# Editing a minibinder against LolB

The target is the outer-membrane lipoprotein LolB from Azoarcus sp.

Target sequence: CATPTPRAERAVLREVSAQFFLGGRMSASDGNQGASGRIEWQHDTAGDEVTVYSPLGQIAARLISSPTGAELLTSDGQRYQAENAEALMPRVFGFGVPVSRLAHWVQAAPPPGAEVRELDAAGRPALVIDQGWRVDYLEYPDTRARTLPTRVEVSRGDARIRLIIDQWELLQ

Starting binder sequence: MESEEEREERFERIKRKLNEYLKEETKEFGGDLESFDNLQRIMRENNDDISLEEFLKIVKEKKKRGGFLFEITREEAIFFYRKYKEIKKEVEEE

The predicted pose of the binder on its target:
């Protein structure tokens, strides 16, 4: 009889890309109020640049981070500065978000210490638990093992972020 | 001389017409109405009876407190206010 190796230990070993661009729609809720809008996120080893678009397509906010600090500039001219992008997340979402781990989560490439709790039929992450956060991979574009997810939900308690990603560019 | 039930019905009619219009206006950009829902709440909390200047001041103050209204631009808030008043007038004339 066959003794197949469980896919959990042989889940797709997904390399995290040090550089990427994603475009899509993000929604966030803390259980009481929420917001959504189109975002574009440029990530690399030097930092992050996130542009948030308003409902009618204007640039509503821009977040830029680097090893020396982070800045959020809104369309009404307000400027918020912090040590890093994570310190600005309560202002953006209304709750804290671990930005460095989010960069792994959106690629379905969980960082060390994350628990891949469920896999789909292709061996790709379906459910990841990481530092108390739940990451659900609701959609991939096809059945190939290395494709990037197109619908991701990140939650902890009442806090929820949903990404519907329509553009991926990996720049490794 | 509007009863509370008539007032709530009026707000619901305004909301329905406005959301129908805004869904069409935002569909190129994903059809996101949540930011406009926040603005409608401001109008409701002030009984439809605030000036554009007063409305923009409230929006600016809520943006200073952080959270979800920062994604609305001043131009979009003005656009919303004017469209809201137009639709309110339509509903009141029905």
């Amino acid at each position: 009889c066959a003794t197949p190796t469980p896919r959990a230990e042989r889940a797709v070993l997904r390399e995290v890309s040090a550089q990427f661009f994603l475009g899509g729609r993000m929604s966030a809720s803390d259980g009481n109020q929420g917001a959504s809008g189109r975002i574009e996120w440029q990530h690399d080893t030097a930092g992050d640049e996130v542009t948030v678009y308003s409902p009618l397509g204007q640039i509503a906010a821009r977040l830029i981070s680097s090893p020396t600090g982070a800045e959020l500039l809104t369309s009404d001219g307000q400027r918020y500065q912090a040590e890093n992008a994570e310190a600005l997340m309560p202002r953006v979402f209304g709750f804290g978000v671990p930005v460095s781990r989010l960069a792994h989560w959106v690629q379905a490439a969980p960082p060390p210490g994350a628990e891949v709790r469920e896999l789909d039929a292709a061996g790709r992450p379906a459910l990841v638990i990481d530092q108390g956060w739940r990451v659900d991979y609701l959609e991939y574009p096809d059945t190939r093992a290395r494709t990037l997810p197109t619908r991701v939900e990140v939650s902890r308690g009442d806090a929820r972020i949903r990404l519907i990603i329509d553009q991926w560019e990996l720049l490794q | 001389m509007e009863s509370e039930e008539e007032r709530e019905e009026r707000f619901e009619r305004i909301k329905r017409k406005l959301n129908e219009y805004l869904k069409e206006e935002t569909k190129e950009f994903g059809g996101d109405l949540e930011s406009f829902d926040n603005l409608q709440r401001i109008m409701r909390e002030n009984n439809d009876d605030i000036s554009l200047e007063e409305f923009l001041k409230i929006v600016k103050e809520k943006k200073k407190r952080g959270g979800f209204l920062f994604e609305i631009t001043r131009e979009e808030a003005i656009f919303f206010y004017r469209k809201y008043k137009e639709i309110k007038k339509e509903v009141e004339e029905e």

Every structure and binding outcome described here was computed, and none was measured in an experiment.

## The contact with target R91 and its surroundings

The first mutant changed G to W at position 67, in a binder loop. The short version: binding was predicted to be worse. Binder G67 had made a backbone-to-backbone hydrogen bond with target R91, and with tryptophan there the complex could not be modelled reliably. Glycine allows close approaches and unusual backbone angles, so a bulky ring may have been more than this loop could accommodate. The starting design remained the parent sequence, the one on which the next edit was made.

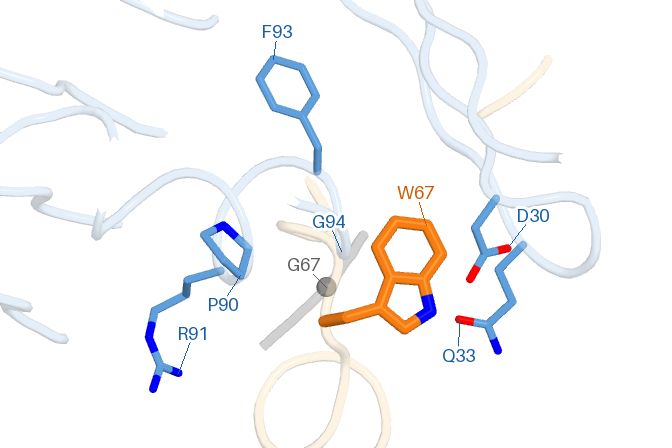
G to W at binder position 67, with the old residue in gray, the new one in orange, and target residues including P90, R91 and F93 in blue. The close-ups each come from a single predicted structure, whose polar contacts are dashed; only those that persist from model to model count as bonds in the text.

With K to Y at position 63 engineered into the binder's third helix, the prediction was that LolB would probably find it a looser partner. Binder K63 had only grazed target S75 and D76, and the mutant had no dependable placement on the target. Losing a positive charge near an aspartate might have mattered, though such faint contacts explain little. The edit was dropped.

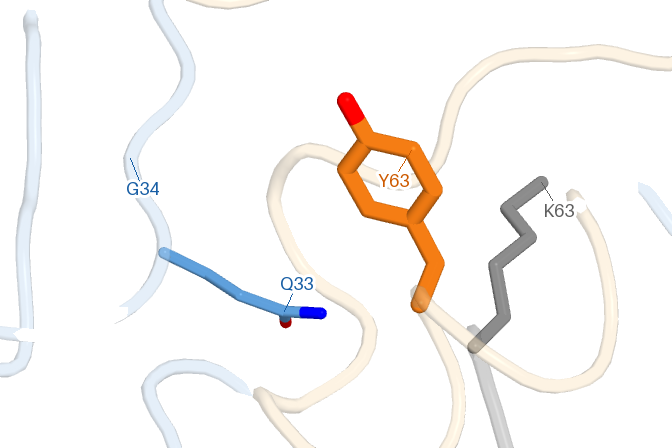
K to Y at binder position 63, with the old binder laid onto the new pose and target Q33 and G34 drawn.

## Polar contacts at target S36 and S54

D to G at position 32 versus the parent sequence came out as a tie in predicted binding. From its loop, binder D32 had rested against target S36 and hydrogen-bonded to it. Glycine has no side chain to do either, which suggests the bond was dispensable, although the mutant's modelled structure was too uncertain to confirm that. The aspartate stayed.

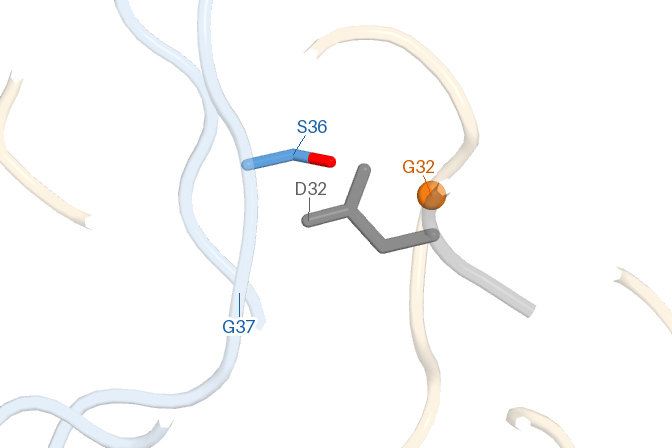
D to G at binder position 32, beside target S36 and G37.

The short version for E to D at position 76, in the binder's fourth helix: no expected change in binding. Binder E76 had hydrogen-bonded to target S54 and the backbone of L56, while touching L56 and Q58. Aspartate, one carbon shorter, kept the S54 bond and the L56 packing but lost the rest. Elsewhere, binder K63 gained a hydrogen bond to target S75, while bonds to target R25 and S36 disappeared. The edit was not kept.

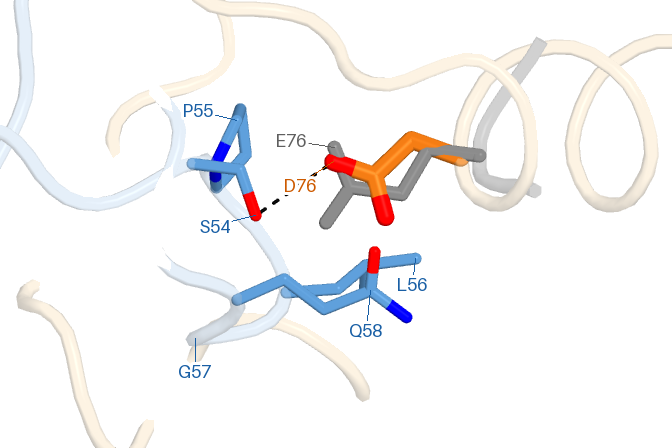
E to D at binder position 76, with the target loop from S54 to Q58.

## The target strands around V52, A60 and A35

Given E to L at position 71, the binder was predicted to be a tighter partner for LolB. The glutamate, in a binder loop, had only skimmed target A35, V52, S54, P55 and A60, whereas leucine settled against V52 and A60. A charged group is costly to strip of water beside such a nonpolar patch, so the gain plausibly came from replacing it with a hydrocarbon that could cover the surface. This mutant became the parent sequence.

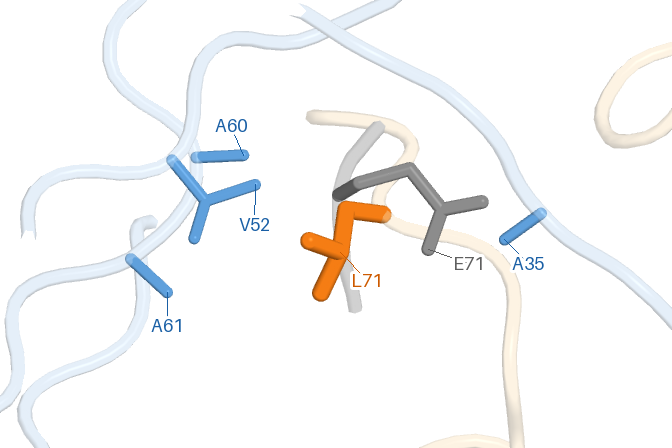
E to L at binder position 71, with target A35, V52, A60 and A61.

E to M at position 34, set against the new parent sequence, gave a draw in computed binding. In the binder's second helix, both side chains lay against target G34 and A35, so methionine apparently supplied similar packing. Binder S35 picked up a contact with target P55, among other small shifts, while binder N38 lost its hydrogen bond to the backbone of target G34. The glutamate was retained.

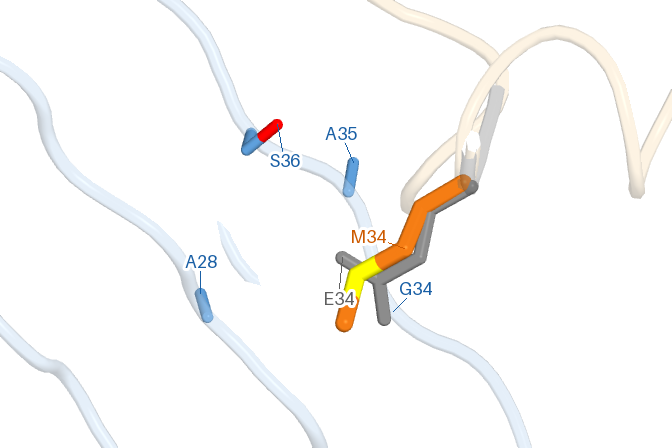
E to M at binder position 34, with target A28, G34, A35 and S36.

## Facing target P55 and Q58

For I to Q at position 72, the short version was that binding was predicted to be weaker. Binder I72, a loop residue, had leaned on target P55, and the glutamine mutant yielded no trustworthy arrangement of the complex. Proline's ring offers a nonpolar face, which presumably suited a branched hydrocarbon better than a polar amide. The parent sequence kept its isoleucine.

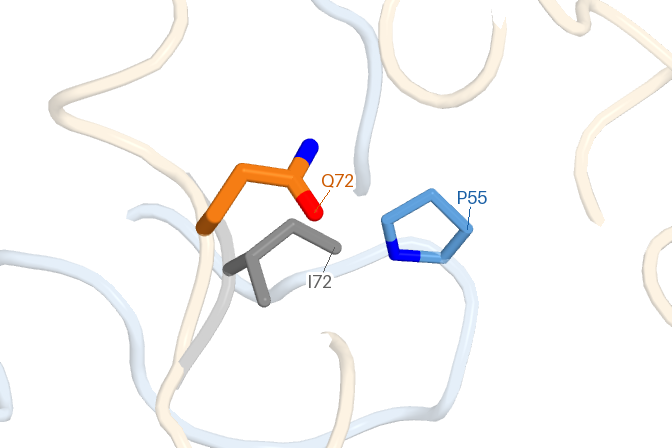
I to Q at binder position 72, beside target P55.

With T to D at position 73, in the same loop, LolB was expected to find the binder a looser partner. Binder T73 had hydrogen-bonded to target Q58 and touched both Q58 and S75, and aspartate kept only the S75 contact. The binder also shifted on the target. Its F29 reached target R38 and Y53, but its L71 came away from target V52, and hydrogen bonds to target G34 and R91 were lost. The cost may have come from the added charge and this wider rearrangement, and the edit was discarded.

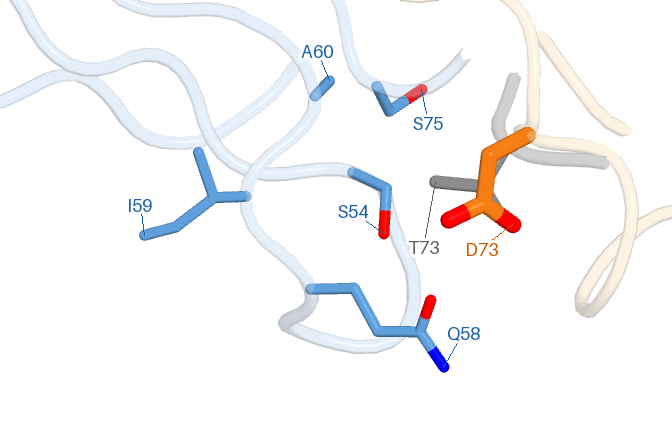
T to D at binder position 73, with target residues including Q58, I59 and S75.

R to E at position 74 versus the parent sequence: no predicted binding advantage to either. Neither residue, in the binder's fourth helix, held a lasting contact with the target, which may be why reversing the charge mattered so little. Binder T73 lost its hold on target Q58 here too, while binder L69 gained contacts with target A28 and A35, so losing the Q58 bond did not always carry a penalty. The arginine stayed.

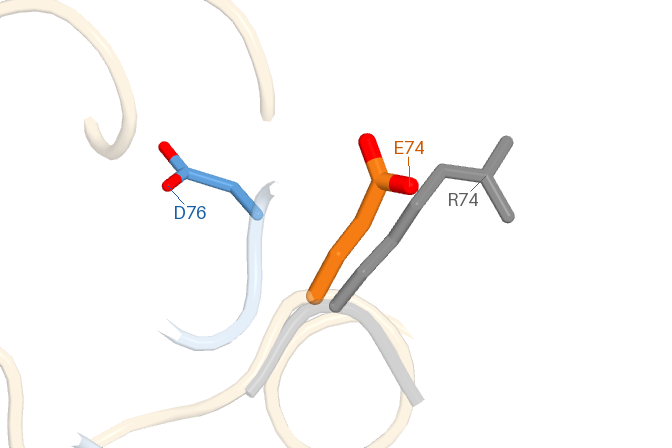
R to E at binder position 74, with target D76.

## Around target A28 to A35 and the P55 loop

The short version for F to Y at position 68: predicted binding was about the same. In the parent sequence, this binder loop residue had just brushed target Q33 and V92. Tyrosine spread across target A28, S29, D30, Q33, G34 and A35 and hydrogen-bonded to the backbones of D30 and F93. Meanwhile, binder N38 and K64 lost their bonds to target G34 and R91, respectively, perhaps cancelling the local gain. The edit was not carried forward.

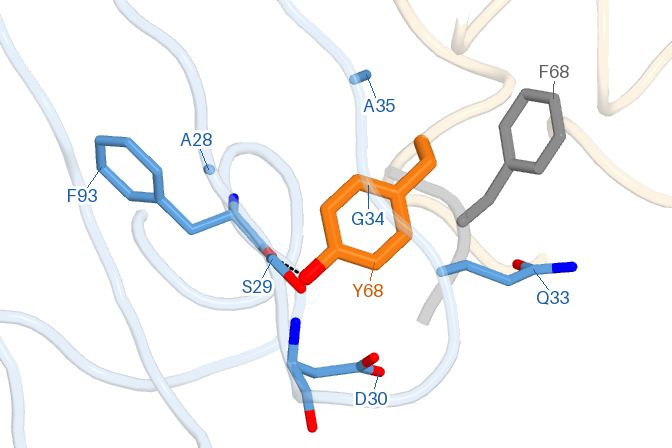
F to Y at binder position 68, with the old binder laid onto the new pose and target residues including A28, D30, Q33 and F93.

Building T to F at position 26 into the first helix left the binder, by prediction, an unchanged partner. Threonine had made only glancing contact with target P55 and L56, and phenylalanine packed against both. However, binder F29 left target L56 and G57 for R25 and G37, so one ring may simply have displaced the other. The parent sequence stood.

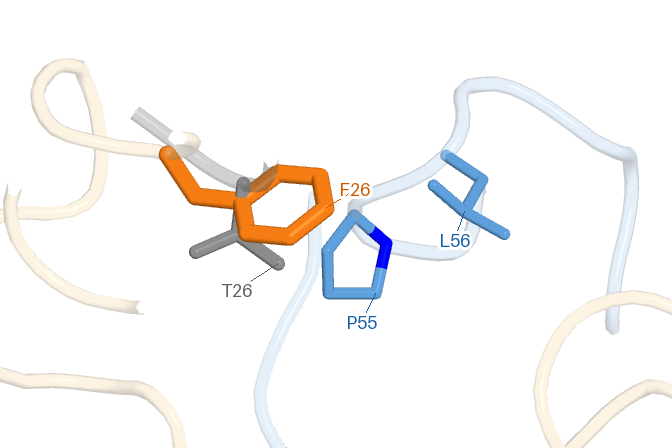
T to F at binder position 26, beside target P55 and L56.

L to M at position 69 against the parent sequence was a tie in modelled binding. Neither side chain at this binder loop position engaged the target consistently. New hydrogen bonds formed to target S36 and G37, and binder I72 slipped off target P55, with no apparent net effect. The leucine was kept.

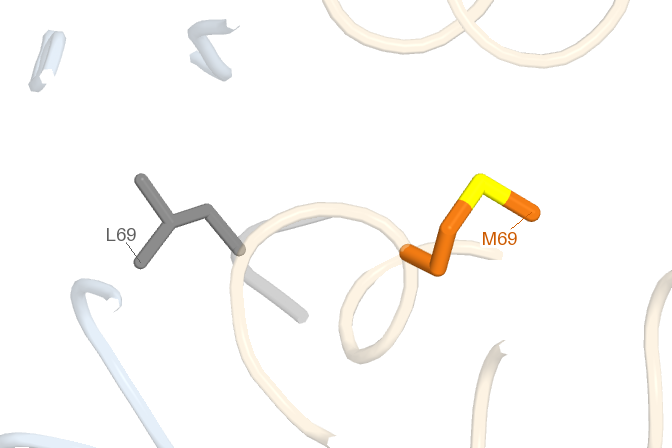
L to M at binder position 69, with the old binder laid onto the new pose and no target residue close enough to draw.

## Along the target loop from S54 to G57

For S to R at position 35, in the binder's second helix, the short version was far worse predicted binding. The small serine had sat just within reach of target A35, S36 and P55, and with arginine no convincing bound structure emerged. A long, charged side chain may have had nowhere to go between the target's strand and loop. Light contact does not necessarily mean there is room to spare. The edit was rejected.

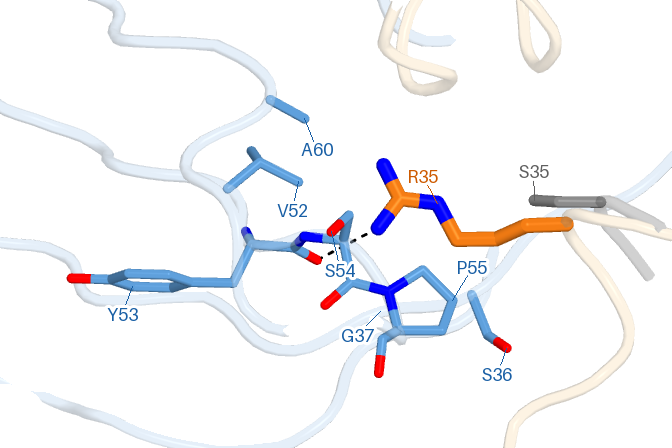
S to R at binder position 35, with target residues including S36, V52 and P55.

E to D at position 76 then returned, now in the parent sequence carrying L71, and the prediction was a looser partner for LolB. As before, aspartate held the hydrogen bond to target S54 and the packing against L56, but lost the bond to the L56 backbone. This time binder F29 also left target L56 and G57, while new contacts formed at target R25. The shorter reach may have cost more in this setting, but the contacts do not fully explain why, since each of those losses had been tolerated earlier. Glutamate stayed.

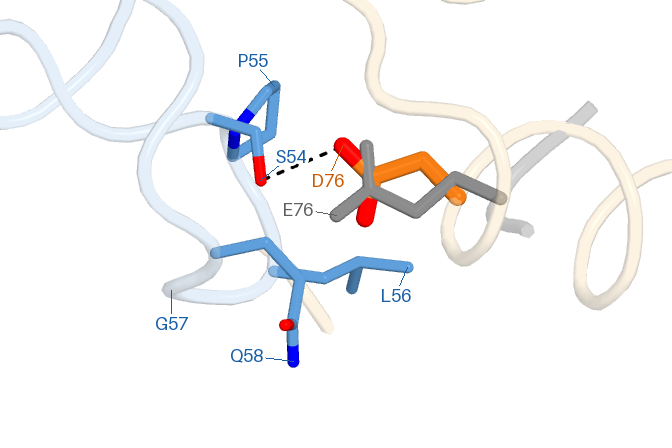
E to D at binder position 76, with target S54, P55, L56, G57 and Q58.

F to Y at position 29 versus the parent sequence: advantage to the mutant in predicted binding. From its loop, binder F29 had lain against target P55, L56 and G57, and tyrosine kept the L56 and G57 contacts. Its hydroxyl made no evident hydrogen bond to the target, so the contacts do not account for the gain. One possibility is that a ring with a polar tip better suited a partly exposed site. This mutant became the parent sequence.

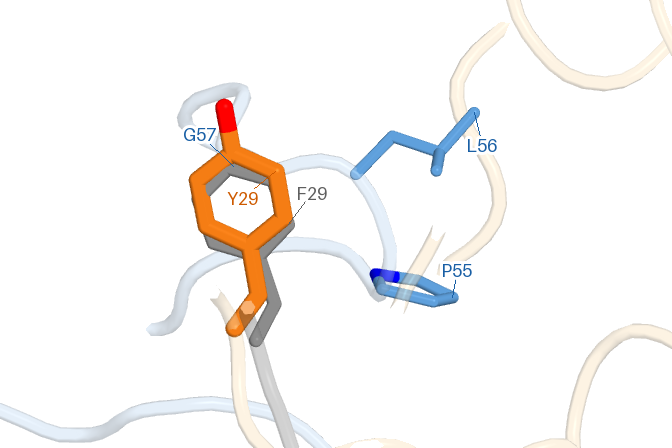
F to Y at binder position 29, with target P55, L56 and G57.

## The binder's second helix and the loop before it

E to M at position 34 was also revisited, now alongside binder Y29 and L71. In short, binding was expected to be worse. In this parent sequence, binder E34 had a hydrogen bond to the backbone of target A35 that it had lacked in the earlier comparison. Methionine touched target S27, G34 and A35 but did not make that bond, which could explain why a once neutral edit now carried a cost despite added contacts at target R25. It was dropped.

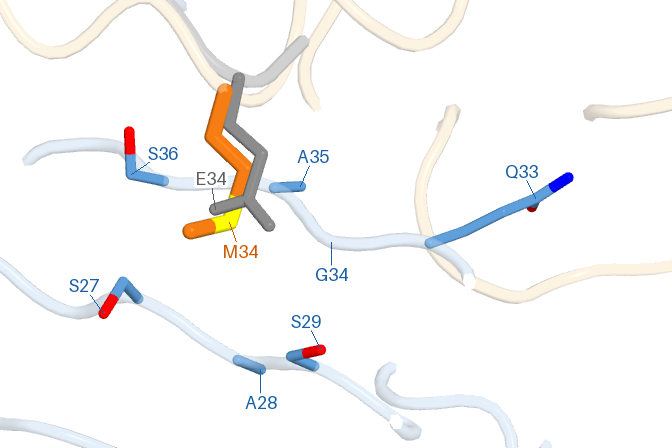
E to M at binder position 34, with target residues including S27, G34 and A35.

With E to P at position 28 engineered in, LolB was predicted to find the binder a tighter partner. Neither residue stayed in touch with the target, so direct contacts offer no explanation. Proline restricts the backbone and may have steadied the loop that presents binder Y29. The edit was kept.

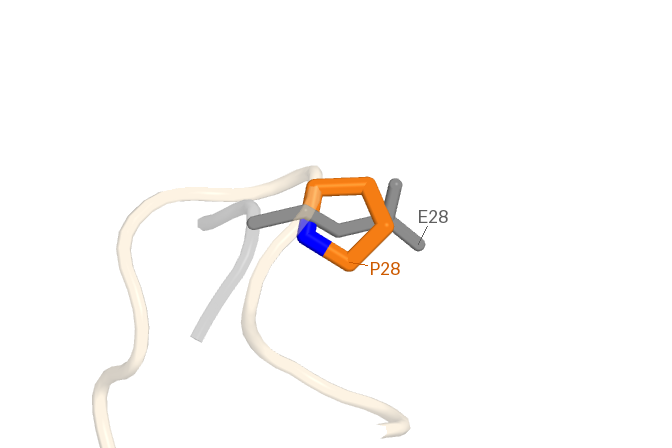
E to P at binder position 28, with no target residue near enough to draw.

## The whole interface

The best design combined E to L at position 71, F to Y at position 29 and E to P at position 28. Its predicted binding was far better than that of the starting design, and its interface was modelled with moderate confidence.

Final binder sequence: MESEEEREERFERIKRKLNEYLKEETKPYGGDLESFDNLQRIMRENNDDISLEEFLKIVKEKKKRGGFLFLITREEAIFFYRKYKEIKKEVEEE

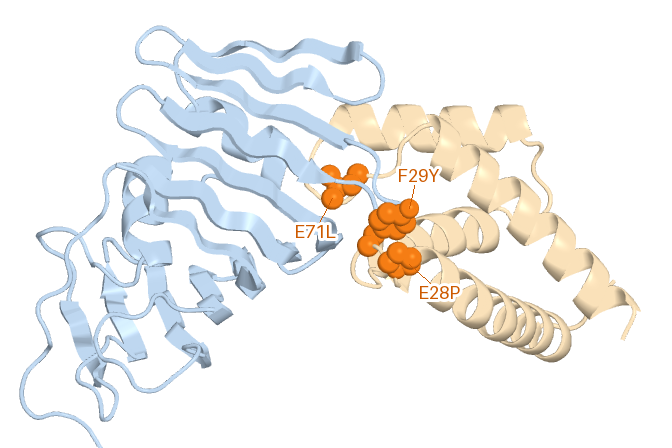
The final complex, with the target in pale blue, the binder in pale orange, and the side chains that differ from the start as orange spheres.

The predictions favored a binder that surrounds target P55 and L56 with largely nonpolar side chains. Binder T26, Y29, F36, I72 and F79 did that work, with tyrosine preferred to phenylalanine at position 29 and isoleucine to glutamine at position 72. They also favored a hydrophobic leucine at binder position 71, covering target V52 and A60, and a proline at position 28, possibly for the shape it gives the loop.

Around that core, the models favored polar residues with enough reach for their partners: binder E76 for target S54 and the L56 backbone, binder E34 for the backbone of target A35, and an uncharged binder T73 for target Q58. Small residues were preferred at binder G67, whose backbone met target R91, and at binder S35, beside target P55.

The edits to avoid, by these predictions, were arginine at binder position 35 above all, along with tryptophan at 67, glutamine at 72, aspartate at 73 and probably tyrosine at 63. Aspartate at 76 and methionine at 34 were neutral or harmful depending on the parent sequence. The edits tried at binder positions 26, 32, 68, 69 and 74 made little difference to predicted binding, even where they added contacts.